# Substitutions in a nanobody against a Brevibacillus site-specific integrase

Target, a site-specific integrase from Brevibacillus (possibly a single domain of it): MNPIAEFEQYLVENGTAPKTIESYVGDVKGFCVYLEGMGVEQPTDLKRFYVSSYKSHLTENKYAVATINKKINSLQAFNCS

Starting nanobody, numbered sequentially along the chain: QVQLQESGGGLVQAGGSLRLSCTASGRTDILASNGWFRQAPGKDREFVAAISWRTGDTDNAGSVKGRFTISRDNAKNTVYLQMNSLKPEDTAVYYCAADRLTPRGRLYDEFYWGQGTQVTVSS

This is the structural model for those sequences.
């Protein structure tokens, strides 16, 4: 199963604008890259301690608060799909 | 409202085995998953393994695949980390973490940590 492809299709079916889809999907892919670097290559589900670790990583790398919030919102949308 | 109690750490020779336990108490009905993390002196915290409370599905870090096994005993509210073929590089403080059930889609930072248990692997 490819949950990112399912999320993308969900967004298409809900009439989401193409650039918005690209932004959400890009944020989810960035999170997955982070998990791979941490050693979690194919998580079985989304766990909050993964998201918390990612937020700390983004903060330590000095991302603006608005950017961090936007990325977490994309993960929130992904988790609801 | 949930307390996590780790046990089973200690000193072991390379190639040996050790079993860590993490027992949850309090509002355990709200727990969704458990994970093990570790931190060696001077290094960043590293994911080790995780298990879903409801399904039993597991995630394992690549560095410990085939050597460490996470499992659960829901009747005892306990999660185990069986560590086999231990290496000196596995030396670290091992932390139990637990995530809780929430309404769908909420990603809060609130989750629970244990106090840590030291594992030392001598060559």
């Amino acid at each position: 199963m490819n949950p990112i492809a399912e999320f993308e299709q969900y967004l298409v079916e809900n009439g989401t604008a193409p650039k918005t889809i690209e932004s959400y999907v890009g944020d989810v892919k960035g999170f997955c890259v982070y998990l791979e670097g941490m050693g979690v290559e194919q998580p079985t589900d989304l766990k909050r301690f993964y998201v918390s670790s990612y937020k700390s990583h983004l903060t330590e790398n000095k991302y603006a608060v608005a950017t961090i919030n936007k990325k977490i919102n994309s993960l929130q949308a992904f988790n609801c799909s | 409202q949930v307390q996590l109690q780790e046990s089973g750490g200690g000193l072991v020779q390379a190639g040996g085995s050790l079993r860590l336990s993490c027992t949850a108490s309090g509002r355990t009905d709200i727990l969704a998953s458990n994970g093990w993390f570790r931190q060696a002196p001077g290094k960043d915290r590293e994911f080790v393994a995780a298990i879903s409370w409801r399904t039993g599905d597991t995630d394992n870090a690549g560095s410990v695949k085939g050597r460490f096994t996470i499992s659960r005993d829901n009747a005892k509210n306990t999660v185990y980390l069986q560590m086999n073929s231990l290496k000196p590089e596995d030396t670290a403080v091992y932390y139990c973490a637990a995530d809780r059930l929430t309404p769908r889609g909420r990603l809060y930072d609130e989750f629970y940590w244990g106090q840590g248990t030291q594992v030392t692997v001598s060559s």

All structures, and all judgments of whether binding rose, fell or held steady, were computed rather than measured.

## Trial 1

A50T/D59F/A97G/D99Y was predicted to bind worse than the starting design and was dropped. The binder's Asp59 had hydrogen-bonded to target Thr44 and Tyr50 and formed a salt bridge with Lys47, while its Asp99 had paired with target Arg48. Aromatic rings cannot replace those charges. Binder Ala50 had rested on target Lys47 and Phe49, and Ala97 had grazed that same phenylalanine. The variant could not be placed reliably on the target, and no single substitution could be blamed.

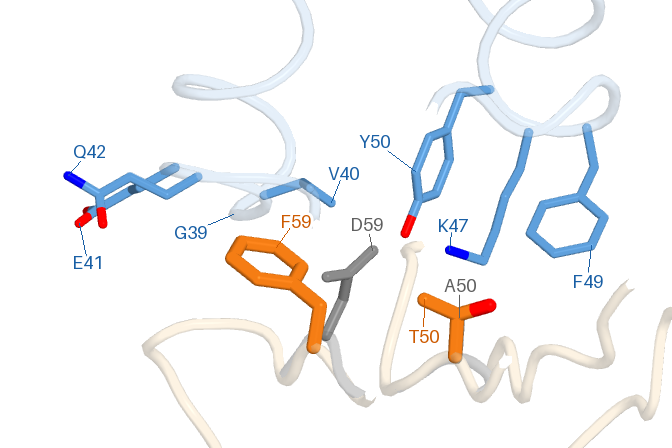
D59F and A50T overlaid on the earlier complex near target Lys47, Phe49 and Tyr50, with old side chains gray, new ones orange and target residues blue. Each close-up shows one of several predicted models, with close polar atoms joined by dashes; a bond that most other predictions lack is treated as absent in the text.

## Trial 2

With G35I/L101V/T102K/G105D, computed binding went down, so the starting design stayed. Binder Thr102 had hydrogen-bonded to target Arg48, which a lysine might instead repel. The backbone of binder Gly105 had bonded to target Gln76, binder Gly35 had brushed target Phe49, and binder Leu101 had lacked a lasting contact. Replacing glycines can crowd or strain a chain, but no dependable model of the complex emerged to check this.

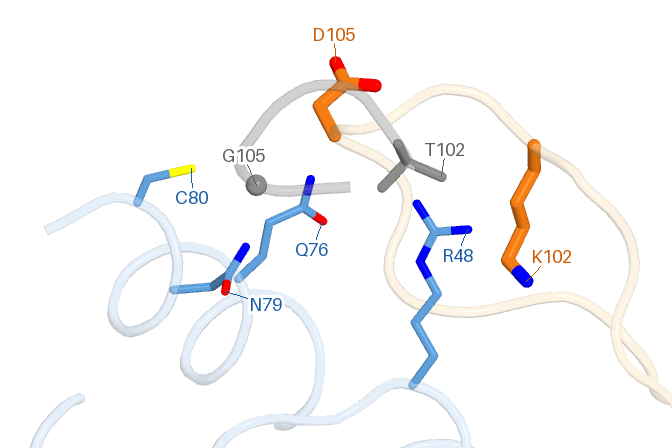
G105D and T102K, with target Arg48, Gln76 and Asn79.

## Trial 3

G35N/D57N was predicted to bind more weakly and was set aside. Binder Asp57 had lain against target Thr44, and the variant's placement was uncertain. Since both isoleucine and asparagine at binder position 35 had appeared in weaker variants, there may have been little room beside target Phe49, although neither was tried alone.

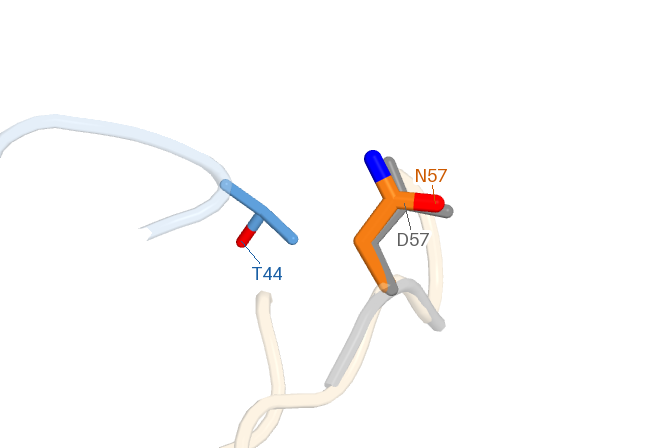
D57N overlaid on the earlier complex, next to target Thr44.

## Trial 4

N34D/D57F was predicted to bind far more tightly and became the best design so far. In the binder's CDR2, Asp57 had touched target Thr44, whereas Phe57 lay against target Pro43. Aromatic rings pack well on proline, which may have helped. Binder residue 34, in CDR1, only skimmed target Phe49 before and after.

Contacts also appeared elsewhere. Binder Phe37 reached target Ser52, binder Ala50 met target Leu46, and the backbone of binder Arg45 hydrogen-bonded to target Ser56. The gain belonged to the pair, since neither substitution was isolated.

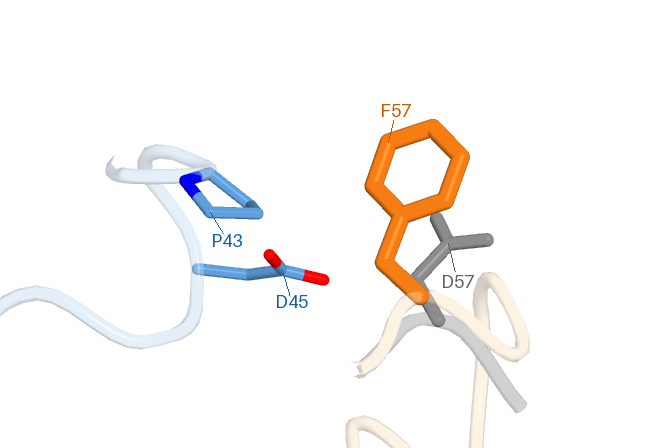
D57F near target Pro43 and Asp45, with the earlier binder overlaid on the variant's complex.

## Trial 5

The predicted effect of T102M/F111I was strongly negative, and neither substitution was kept. In CDR3, binder Phe111 had packed against target Arg48, Phe49 and Ser52, while binder Thr102 by then only grazed the arginine. Isoleucine is hydrophobic but lacks a broad, flat face, so loss of the ring was a plausible cause. The variant found no well-defined position on the target.

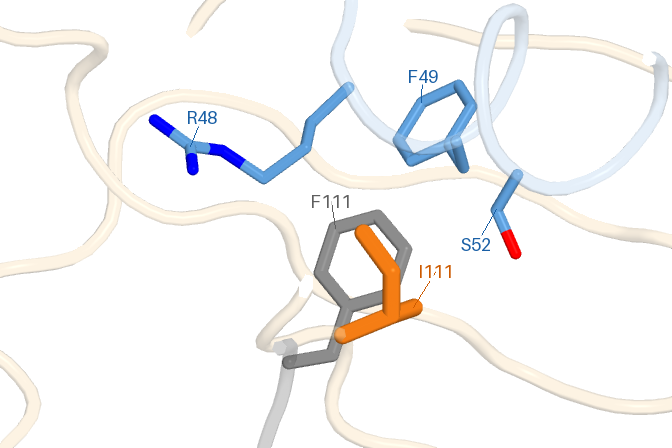
F111I, with target Arg48, Phe49 and Ser52.

## Trial 6

T55I/T102K/D109P/E110R was predicted to bind much worse and was discarded. Binder Thr55 had hydrogen-bonded to target Asp45, which an isoleucine side chain cannot do. Binder Asp109 had made a backbone hydrogen bond to target Arg48, with Thr102 and Glu110 lightly touching the same residue. The substitutions removed two negative charges near that arginine, added two positive ones and stiffened the loop with proline. Repulsion may have contributed, though the complex was too uncertain to show it.

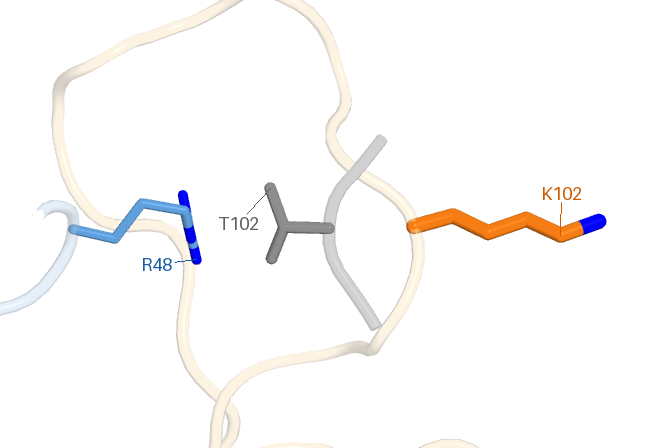
T102K overlaid on the earlier complex, beside target Arg48.

## Trial 7

Computed binding fell with I51L/D99E, leaving the best design so far unchanged. Binder residue 51 made only marginal contact with target Leu46 in either form. Binder Asp99 had formed a salt bridge with target Arg48, while the longer Glu99 lay against Arg48 and Phe49 without one. A charge held in an interface without a partner is generally costly, which may explain the decline.

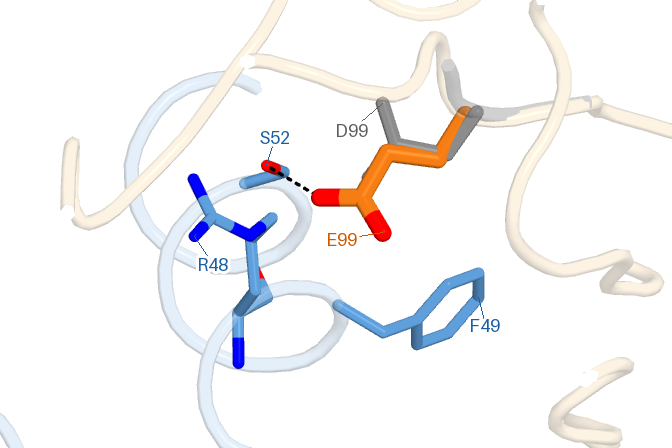
D99E near target Arg48, Phe49 and Ser52, with the earlier binder overlaid on the variant's complex.

## Trial 8

D34M/D99L/L101I/R106W was predicted to bind better, and all four substitutions were carried forward. Binder Arg106 had made a backbone hydrogen bond to target Arg48. Trp106 instead spread across target Lys47, Arg48, Val51, Leu75, Gln76 and Asn79, with its backbone bonded to Gln76. A large indole suits such a patch of hydrophobic side chains and the aliphatic stems of polar ones.

Binder Leu99 gave up the salt bridge and packed on target Arg48 and Phe49, as glutamate had, but with no charge to satisfy. Binder Ile101 reached target Arg48, where leucine had made no lasting contact, and binder Met34 still just brushed target Phe49.

The nanobody also shifted. Its Arg45 traded the hydrogen bond to target Ser56 for a salt bridge with Glu60, its Phe37 left target Ser52 and met Met38, its Phe57 gained target Asp45, and its Phe47 lost target Phe49. Credit could not be divided among the substitutions.

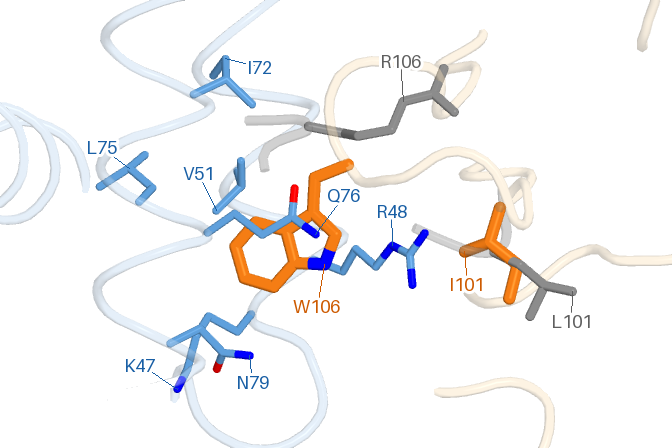
R106W and L101I near target Arg48, Val51, Leu75 and Gln76, with the earlier binder overlaid on the variant's complex.

## Trial 9

A50W/D59E/L99Y/F111T was predicted to bind far more weakly and was not adopted. Binder Ala50, Leu99 and Phe111 had all packed on target Phe49. Enlarging the first two and shrinking the third probably spoiled that fit. Binder Asp59 had hydrogen-bonded to target Tyr50 and the backbone of Gln42, an arrangement that a longer side chain might overshoot. No trustworthy complex was obtained to separate these possibilities.

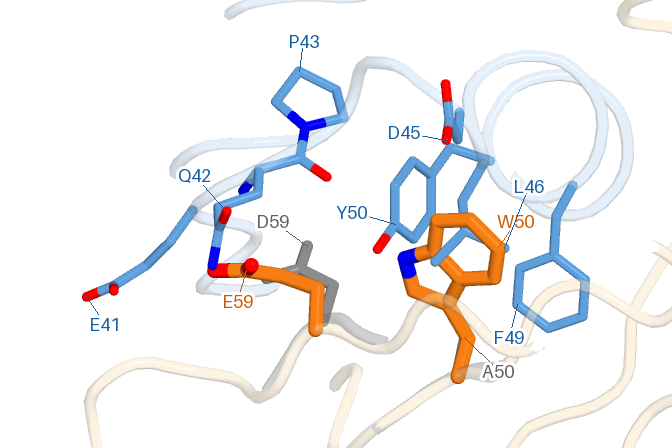
D59E and A50W overlaid on the earlier complex, near target Gln42, Phe49 and Tyr50.

## Trial 10

With A50K/L107G/D109G/F111V, computed binding dropped sharply, and the best design so far stood. Lysine put a long, charged side chain where binder Ala50 had met target Phe49. The other substitutions trimmed CDR3 side chains: Leu107 had packed on target Asn69 and Ile72, Asp109 had formed a salt bridge with target Arg48, and Phe111 had covered target Phe49, Ser52 and Ser53. Any of these changes could have mattered, and the binding mode was left unresolved.

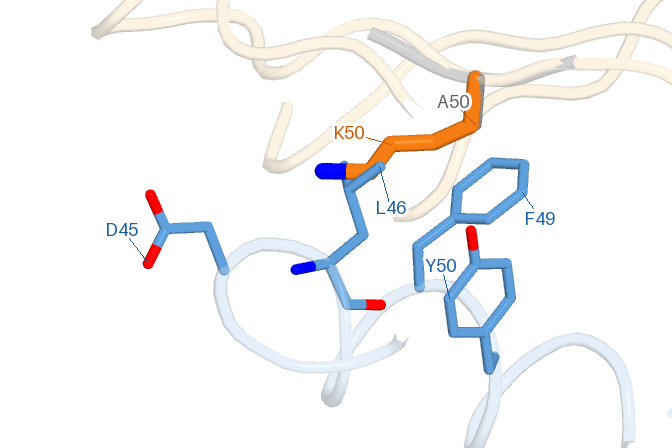
A50K overlaid on the earlier complex, near target Leu46, Phe49 and Tyr50.

## Trial 11

D59E/D109S had a large negative predicted effect and was rejected. Serine at binder position 109 could not keep the salt bridge with target Arg48. Glutamate at binder position 59 retained the charge but added a methylene group, perhaps misaligning the hydrogen bonds to target Gln42 and Tyr50. The variant had no reliable placement, which suggested that at least one of these aspartates was important.

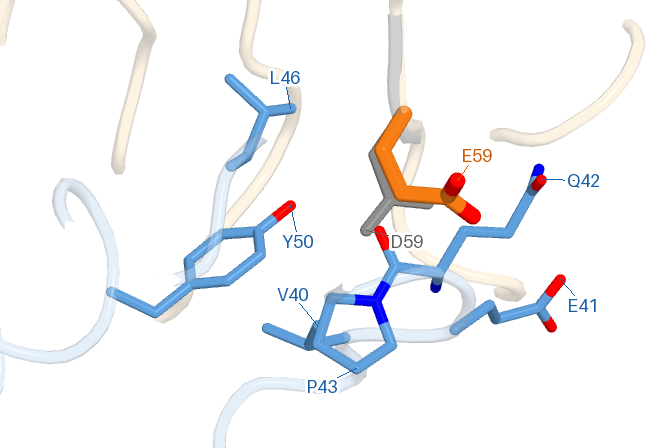
D59E overlaid on the earlier complex, near target Glu41, Gln42 and Tyr50.

## Trial 12

S33N/F57V was predicted to bind about as well as the best design so far and did not replace it. Binder Ser33 had packed on target Phe49, and Asn33 reached Leu46 too. Binder Val57 only skimmed target Asp45 and Leu46, against which Phe57 had packed. A gain may have offset a loss, or neither substitution mattered much. Either way, the ring at position 57 appeared dispensable in this combination.

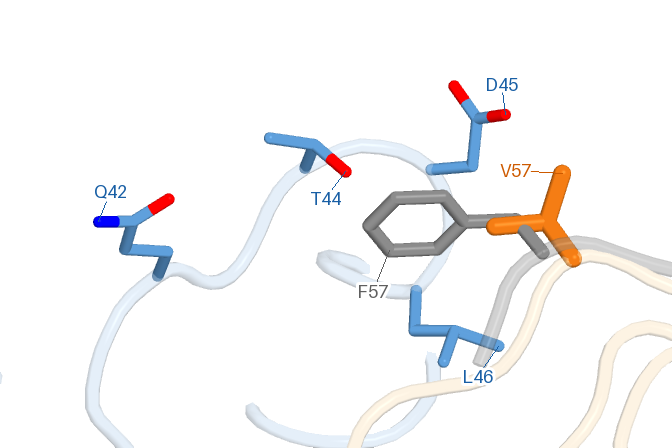
F57V, with target Gln42, Asp45 and Leu46.

## Trial 13

D29F/S33A/L99T/W106F was predicted to bind much more weakly and was abandoned. Binder Asp29 had held no consistent contact, and binder Ser33 had touched target Phe49. Threonine offered less hydrophobic surface to target Arg48 and Phe49 than binder Leu99 had, and phenylalanine probably covered less of the patch around target Val51 and Leu75 than binder Trp106 had. These remained inferences, because the modelled complex was unreliable.

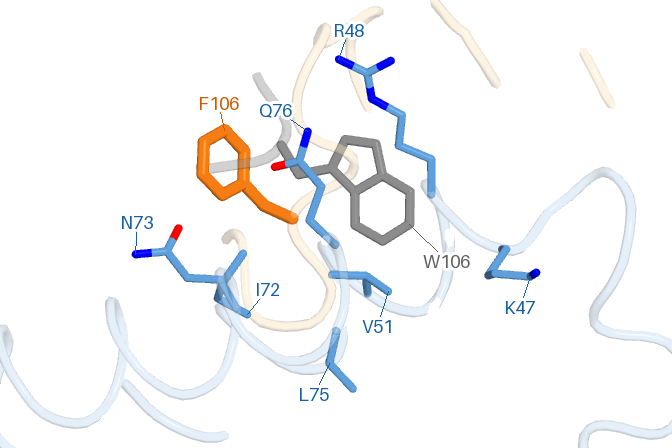
W106F overlaid on the earlier complex, near target Arg48, Val51, Leu75 and Gln76.

## Trial 14

Computed binding went down steeply with W106Y/F111Y, so neither substitution was retained. Both binder positions stayed aromatic, yet the variant did not settle convincingly on the target. Tyrosine is smaller and more polar than the tryptophan that had covered target Val51 and Leu75. At binder position 111, it added a hydroxyl that may not have fitted against target Phe49, Ser52 and Ser53. Aromatic character alone seemed insufficient at one or both sites.

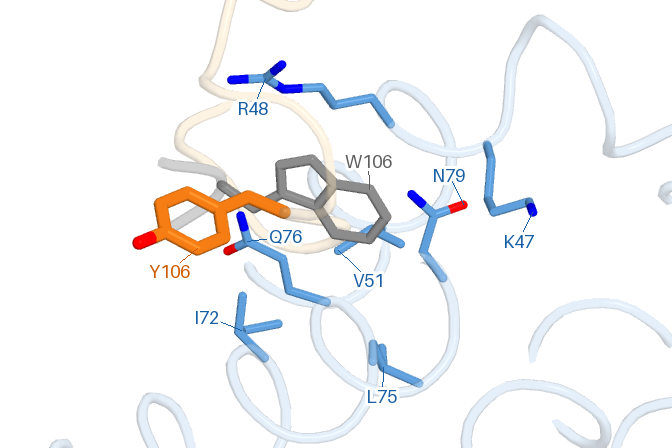
W106Y overlaid on the earlier complex, near target Val51, Leu75, Gln76 and Asn79.

## Trial 15

S52D was predicted to bind more tightly and became the best design so far. The binder's Ser52, in CDR2, had grazed target Leu46, and Asp52 lightly touched both Asp45 and Leu46. As the only substitution, it accounted for the gain, but the contacts did not explain why, since it brought two acidic side chains close together without a new hydrogen bond or salt bridge.

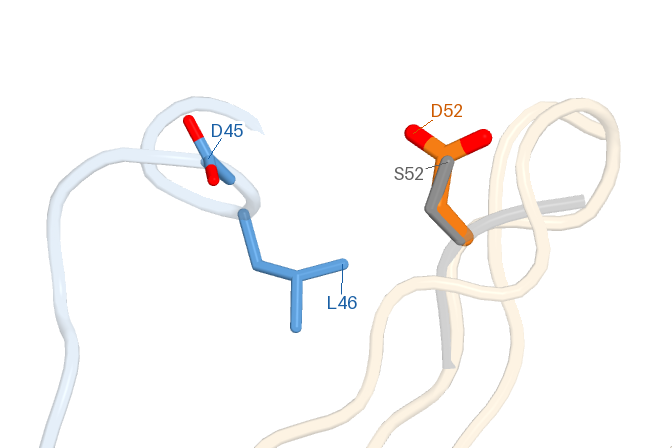
S52D, with target Asp45 and Leu46.

## Trial 16

D59G/L99S/G105A/F111V was predicted to bind far worse and was not carried forward. Glycine removed the side chain of binder Asp59, which had hydrogen-bonded to target Tyr50 and the backbone of Glu41 and Gln42. Shrinking binder Leu99 and Phe111 probably left target Phe49 poorly covered. Binder Gly105 had only brushed target Arg48 and Gln76. The variant's position on the target could not be established.

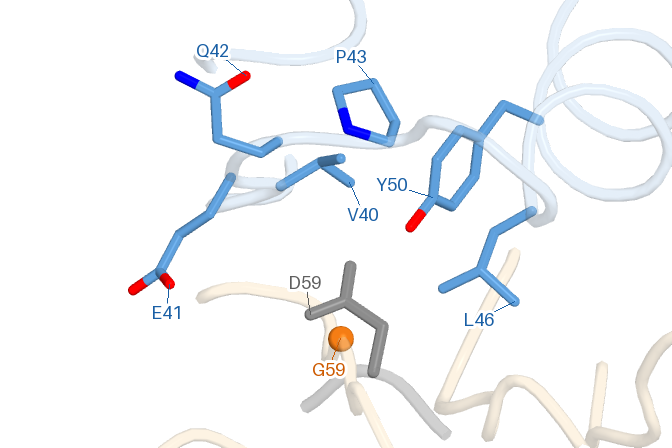
D59G, with target Glu41, Gln42 and Tyr50.

## Trial 17

The predicted effect of R104S was essentially neutral, and the best design so far kept its arginine. Neither residue at this CDR3 position stayed in contact with the target, which probably explains why losing a long, charged side chain mattered so little.

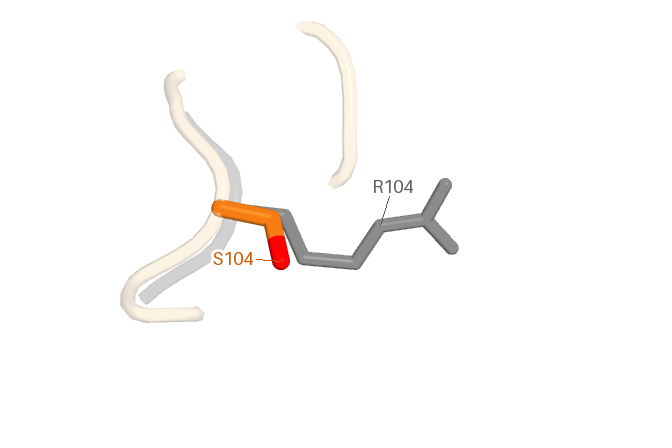
R104S, with no target residue near enough to be drawn.

## The resulting design

The best design overall came from trial 15 and carried N34M/S52D/D57F/D99L/L101I/R106W relative to the start. It was predicted to bind far more tightly than the starting nanobody, with a confidently modelled interface.

Its sequence: QVQLQESGGGLVQAGGSLRLSCTASGRTDILASMGWFRQAPGKDREFVAAIDWRTGFTDNAGSVKGRFTISRDNAKNTVYLQMNSLKPEDTAVYYCAALRITPRGWLYDEFYWGQGTQVTVSS

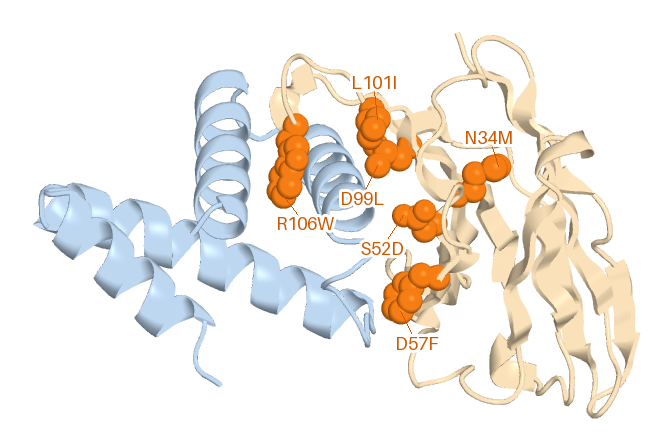
The whole final complex, with the target pale blue, the binder pale orange and side chains that differ from the start as orange spheres.

## What the predictions favor against this target

The predictions favor close, mostly hydrophobic packing around target Phe49 and the stem of Arg48. Binder Phe37, Leu99 and Phe111 surrounded the target's ring, alongside the small Ala50 and Ala97, while binder Ile101 lay against the arginine. They also favor tryptophan at binder position 106, covering target Val51, Leu75 and Gln76, with binder Leu107 on target Asn69 and Ile72.

Around this core, the favored design placed binder Asp59 against target Tyr50 and the backbone of Glu41 and Gln42, paired binder Asp109 with target Arg48, and paired binder Arg45 with target Glu60. Its framework contributed as well, with Phe47 on target Met38, Val40 and Tyr50, and Trp113 on target Ser56. Aspartate at binder position 52 was the only substitution with an isolated predicted benefit. Binder position 104 tolerated serine, and position 57 accepted valine together with Asn33.

The predictions argue against enlarging binder Gly35 or Ala50, adding positive charge near target Arg48, and replacing binder Asp59, Trp106, Asp109 or Phe111, even with similar residues. Because these changes were only tried in combination, the warnings are firmer for the combinations than for any one position.